# Tuning a minibinder against NapD

The starting design is a 93-residue minibinder that sits against the chaperone NapD from Oceanospirillaceae using a strand and a helix.

Target sequence: MRSPEQYVDSLEGEYHISSVIVQFKQDVHCQVKSGINDIEGAEIRGVDDDQGKMVVVVEHETERGMVSIIDQLKAISGVVNVSLVYHQVDDEQD

Starting binder: QRRRRRYFYFKFEFNNDGTVNLSIVYVDDNGTKYKVKETTLSEDSVLRNIPKIMQYLEESFSHEPRRARIKAYIDLYLLLIFIARRLRRRRQQ

The binder's first strand pairs with a target strand, with F12 and F14 making backbone hydrogen bonds to target R45 and V47. Its second helix lays I74, L78 and F82 across the target's sheet, while D75 and R86 form salt bridges. All structures and outcomes here are model predictions, so experiments might show something different.

## D75E + R86H

Binder D75 pairs with target R45, and R86 with target D48 and D50. What happens when one grows longer and the other becomes histidine?

The variant ranks far lower, with no reliable placement on the target. Histidine is shorter than arginine and mostly neutral, which could break the salt bridges, but either mutation may be responsible.

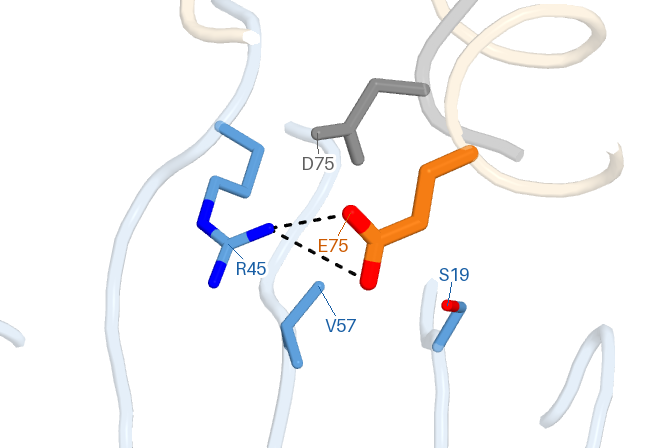
D75E near target S19, R45 and V57, with the old side chain gray, the new one orange and target residues blue. Each close-up shows one of several predicted models, with close polar atoms joined by dashes; the text follows the consensus of the predictions, so the two can differ.

## F14R + P65R

On the binder's first strand, F14 bonds to target V47 and rests against D48, while loop residue P65 has no lasting contact. How do two arginines fare?

They are predicted to be very damaging, and the model cannot settle on a pose. Losing the aromatic ring or the rigid proline might unsettle the binder.

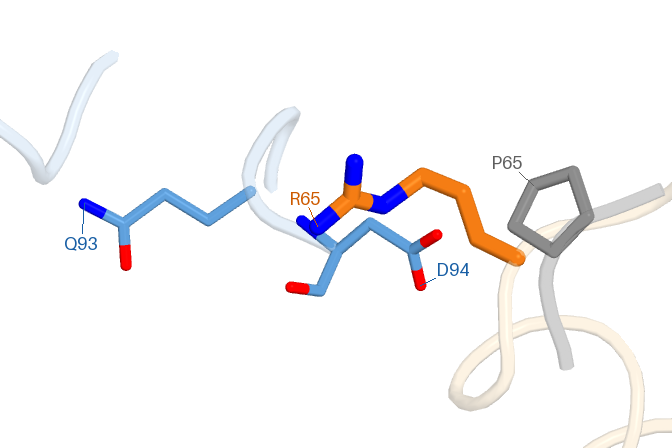
P65R, overlaid on the earlier pose, near target Q93 and D94.

## R5Y

Near the binder's N-terminus, R5 forms a salt bridge with target D90. What does tyrosine do here?

It is predicted to be tolerated, without a gain, so the starting design stays. Y5 only grazes D90, and binder R2 picks up target Y15. The salt bridge seems dispensable.

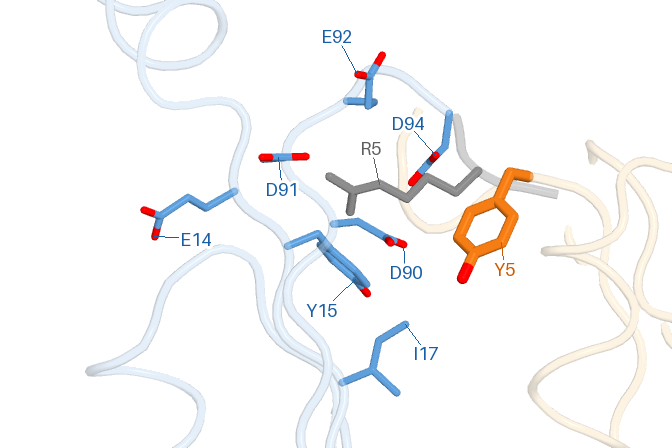
R5Y with nearby target residues including Y15 and D90.

## F12Q + R67V

Besides its backbone bonds, binder F12 covers target G46 and V55. R67, on the second helix, brushes the target's acidic tail. What follows from glutamine and valine in their places?

The variant is far less likely to bind, by the model, and has no dependable pose. A polar amide may suit the nonpolar patch poorly, though R67V could contribute.

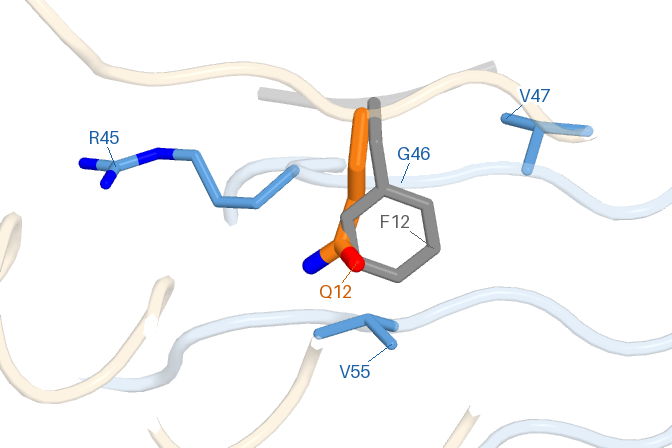
F12Q beside target R45, G46, V47 and V55.

## F82Y

Binder F82 lies against target I21, D48, K53 and V55. What difference does a hydroxyl make?

The rank hardly moves, and the mutation is not kept. Y82 hydrogen-bonds to target D48 but leaves I21 and V55. The pose shifts, and binder R86 loses target D50, so gains and losses may cancel.

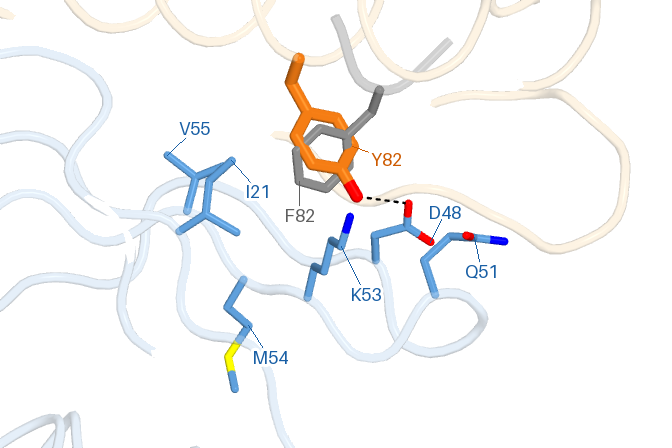
F82Y among target residues including I21, D48, K53 and V55.

## F12L

Leucine keeps position 12 hydrophobic. Can it stand in for the binder's ring over target G46 and V55?

This variant is predicted to bind much worse, with no trustworthy pose. As a lone mutation, it shows that hydrophobicity is not enough here. Glycine has no side chain, so G46 probably offers a flat surface that a ring covers well.

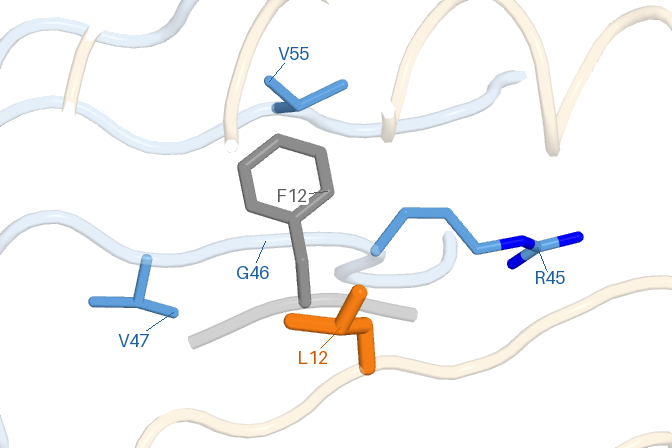
F12L beside target R45, G46, V47 and V55.

## F10W + F82M

Binder F10 only skims target R45, whereas F82 spans target I21, D48, K53 and V55. What comes of a larger ring at 10 and a flexible chain at 82?

The pair ranks about level and is set aside. W10 remains marginal and M82 keeps only V55, while binder R67 and K71 gain target I17 and V57, respectively. Position 82 apparently need not be aromatic.

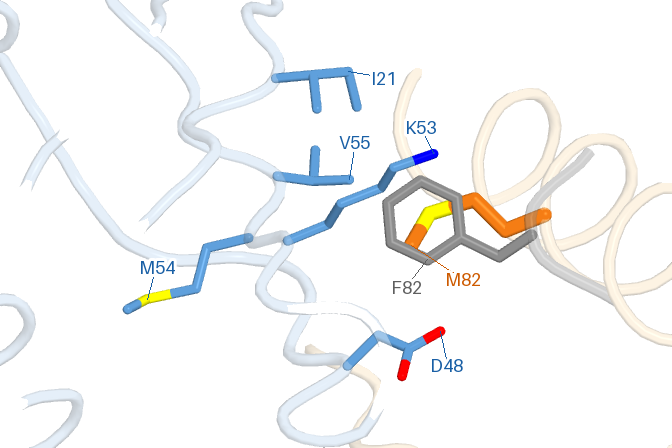
F82M among target residues including I21, K53 and V55.

## Q1N + R86M

Binder Q1 hardly reaches target E40, and R86 bridges target D48 and D50. How does the design respond to two neutral replacements?

It ranks far lower, and its placement becomes uncertain. Methionine cannot form salt bridges, which makes R86M the likelier cause, although it is not tested alone.

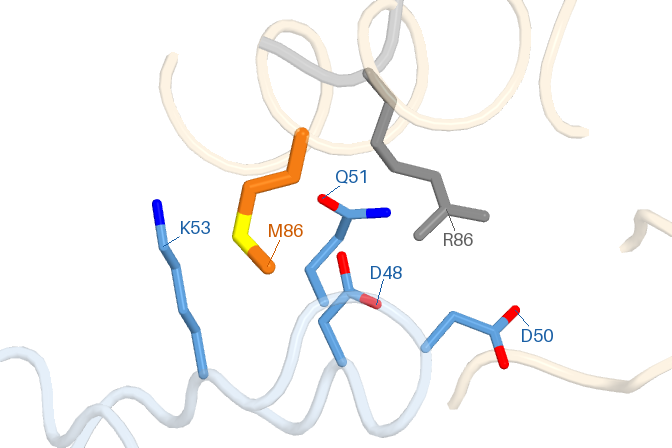
R86M, overlaid on the earlier pose, near target D48, D50, Q51 and K53.

## Y9E + F12W

Binder Y9 hydrogen-bonds to target E43 and leans on R45, while F12 pairs with the target strand. What do an acid and a bigger ring bring?

The combination is predicted to be very damaging. E9 forms a salt bridge with target R45 but sits near the like-charged E43. W12 still covers target G46 and V55, yet the backbone bonds are gone. Repulsion, disrupted strand pairing or both could explain the drop.

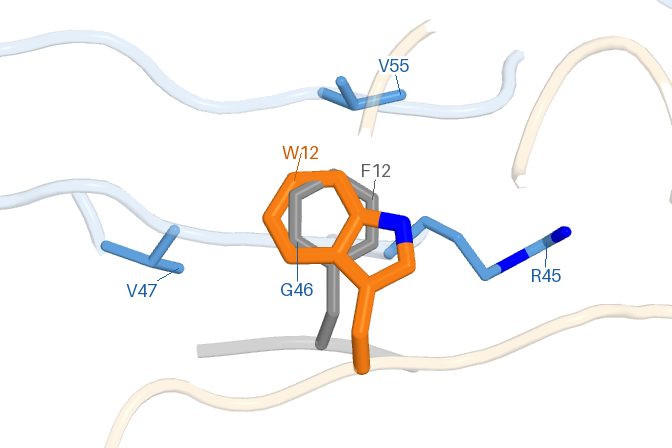
F12W beside target R45, G46, V47 and V55.

## L78M

In the binder's second helix, L78 contacts target V55 and V85. How does an unbranched side chain compare?

It ranks higher, and L78M becomes part of the best design so far. M78 keeps both contacts and adds target S19 and I21, while binder R2 gains target Y15. Methionine's length and flexibility probably let it fill this largely nonpolar patch more fully.

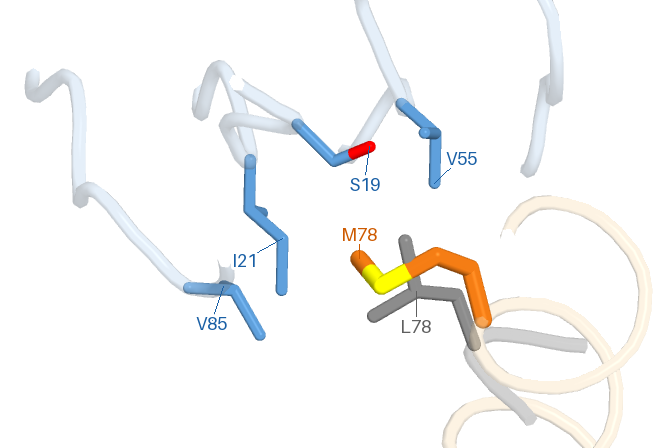
L78M among target S19, I21, V55 and V85.

## Y9H + F12V

Binder Y9 rests on target R45, and F12 on target G46 and V55. What if both shrink?

Binding is predicted to be much worse than for the L78M design, and no convincing pose emerges. Valine suits strands but covers little surface. That fits the leucine result, though H9 may share the blame.

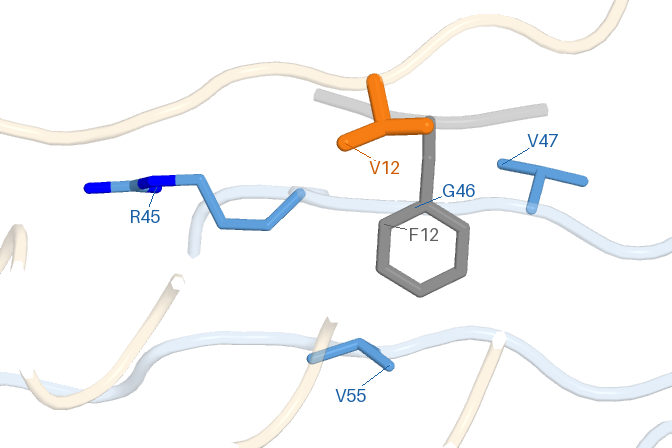
F12V beside target R45, G46, V47 and V55.

## R3H + R4Y

Binder R3 has no stable partner, and R4 just brushes target D94. Does exchanging these charges for rings matter?

The rank is essentially unchanged, and neither mutation is kept. Neither new residue holds a steady contact, so there seems to be little gained or lost.

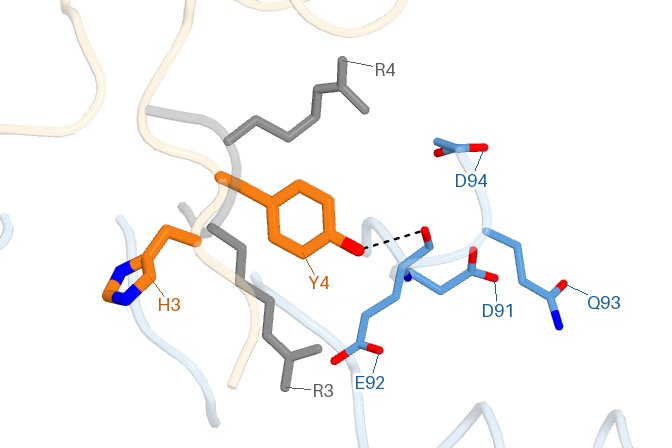
R3H + R4Y near target D91, E92, Q93 and D94.

## I70F

Binder I70, on the second helix, makes only faint contact with target Q88. What does a larger hydrophobic residue do?

The mutation is predicted to be tolerated but no better, and is left behind. F70 does settle against Q88, and binder R5 bridges to target D90, but R2 loses target Y15. A fuller contact need not improve the rank.

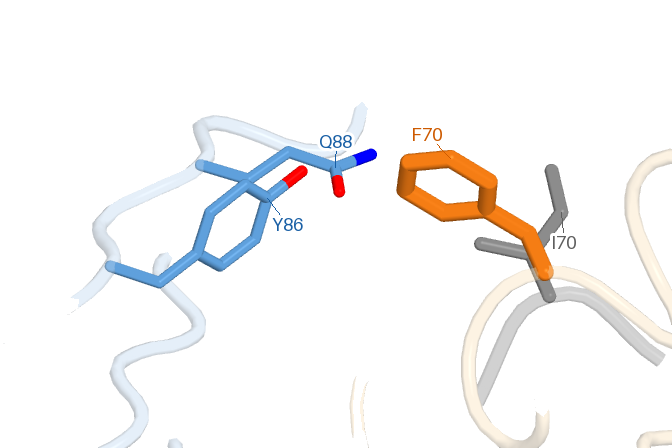
I70F beside target Y86 and Q88.

## K71S + R89K

On the same binder helix, K71 forms a salt bridge with target E59, and R89 now only grazes target Q51. What is the effect of shortening both?

The variant is more likely to bind, by the model, and becomes the best design so far, with L78M retained. S71 lightly touches target R45, and K89 stays marginal. Binder R4 now lies against target Y15 and I17 and pairs with E59, despite nearing the positive R45. Serine may make room for R4, but neither mutation is isolated.

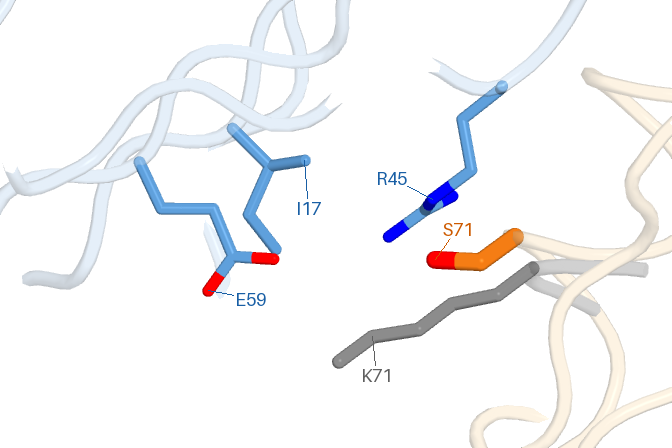
K71S near target I17, R45 and E59.

## K89E

The binder's new K89 is scarcely in contact with target Q51. What does reversing its charge do?

The variant ranks about the same, so lysine stays. E89 hydrogen-bonds to Q51, but a bond at the interface's edge probably gains little over bonding to water.

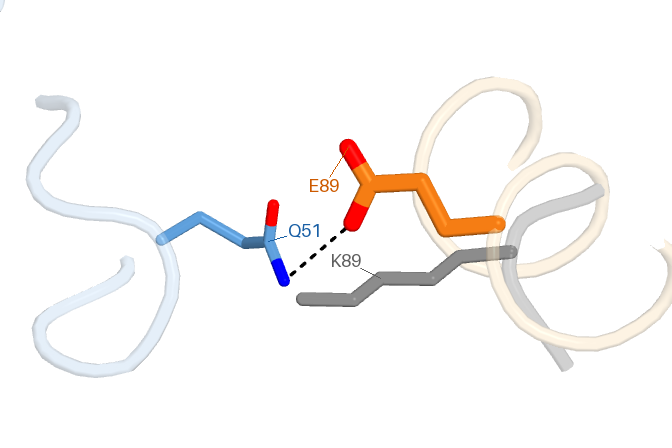
K89E beside target Q51.

## F10Y + R86K

Binder F10 skims target R45, while R86 engages target D48 and D50. How do two conservative swaps fare?

The design ranks far lower. Y10 remains peripheral, and K86 bridges only to D48. The pose shifts, and binder R4 leaves target Y15 and I17. Arginine's broad charged group may be needed to span both acids, a reading that fits the histidine and methionine variants, though each carries a second mutation.

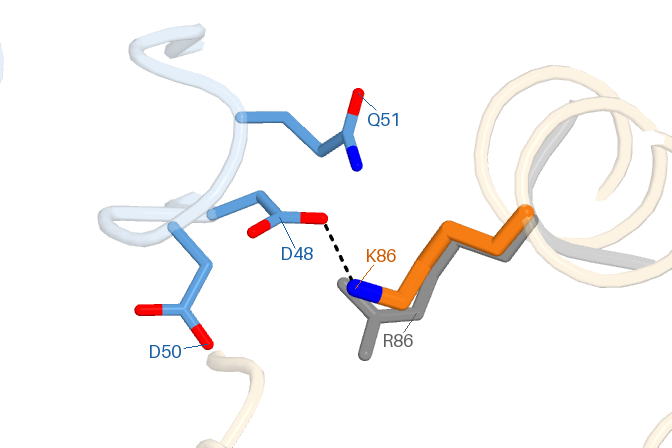
R86K near target D48, D50 and Q51.

## N16D

N16, in a binder loop, lies just within reach of target D50. What happens with an acid here?

The model sees little difference, and N16 is retained. D16 has no steady target contact, which may spare it from repulsion.

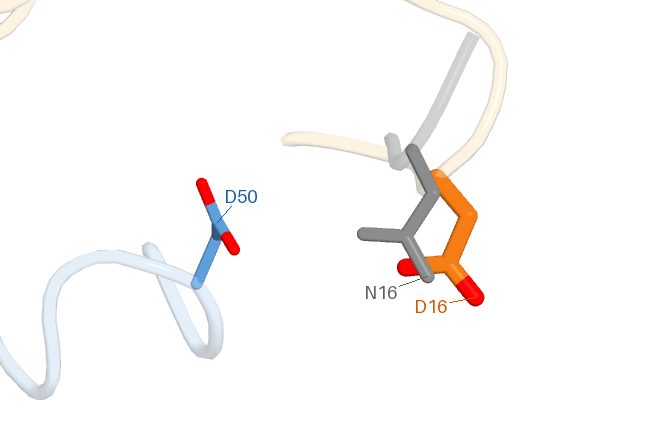
N16D near target D50.

## R2Y + F14R

Binder R2 rests against target Y15, and F14 against target D48 while bonding to V47. What results from adding a ring at 2 and removing one at 14?

The variant is predicted to bind much worse. Y2 and R14 keep those contacts, and R14 even adds a salt bridge to target D50, although binder R67 loses target D94. The contacts do not explain so large a drop. F14R appears in two poor variants, which casts suspicion on it without proof.

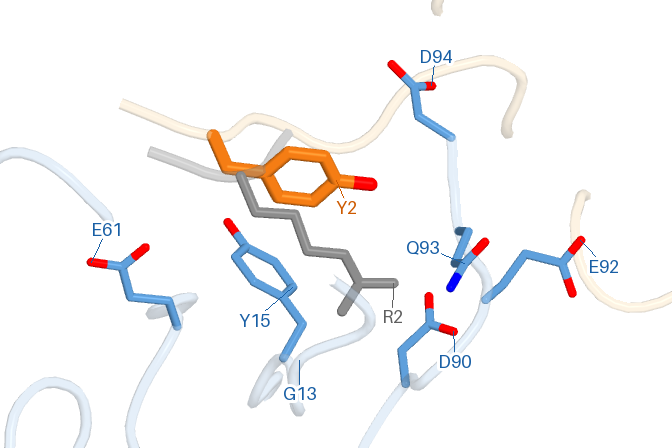
R2Y with nearby target residues including Y15 and E61.

## Y9P

Binder Y9 hydrogen-bonds to target E43 and lies along R45. How does proline behave in this strand?

It ranks lower and is dropped. P9 still touches R45, but the hydrogen bond disappears, the pose shifts and binder R4 leaves target Y15 and I17. Proline lacks both the hydroxyl and a backbone NH, so it may also distort the strand.

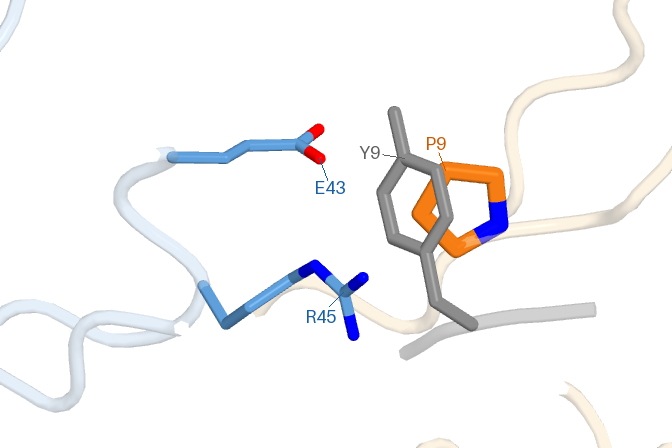
Y9P beside target E43 and R45.

## The resulting design

The best design overall carries K71S + L78M + R89K. It ranks higher than the start, and its interface is predicted with confidence.

Final binder: QRRRRRYFYFKFEFNNDGTVNLSIVYVDDNGTKYKVKETTLSEDSVLRNIPKIMQYLEESFSHEPRRARISAYIDLYMLLIFIARRLRKRRQQ

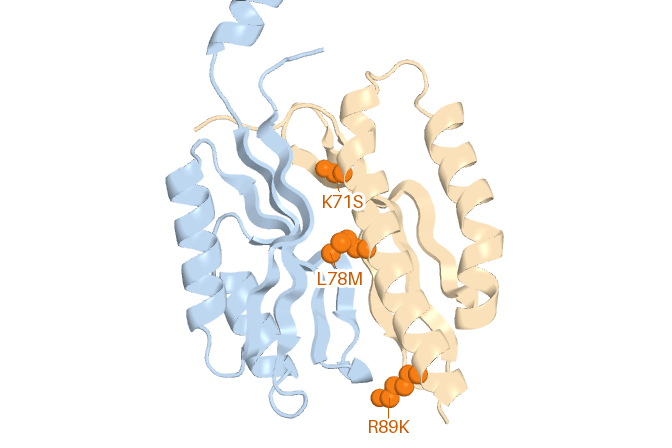
The final complex, with the target pale blue, the binder pale orange and side chains that differ from the start as orange spheres.

## What NapD wants from a binder

The predictions favor a strand paired with target R45 and V47, with phenylalanine at binder position 12 over target G46 and V55. They also lean toward keeping F14, and Y9 beside target E43.

On the helix, they favor methionine at 78, reaching target I21, V55 and V85. Position 82 accepts phenylalanine, tyrosine or methionine. Arginine at 86 appears best for target D48 and D50, and D75, facing target R45, is safest left alone. Serine at 71 with lysine at 89 is favored as a pair, perhaps because it admits binder R4.

By the model, the things to avoid are replacing F12, putting proline at 9 and, less certainly, altering R86 or F14. Extra contacts at the margins, such as at 70 or 89, bring no predicted gain on their own.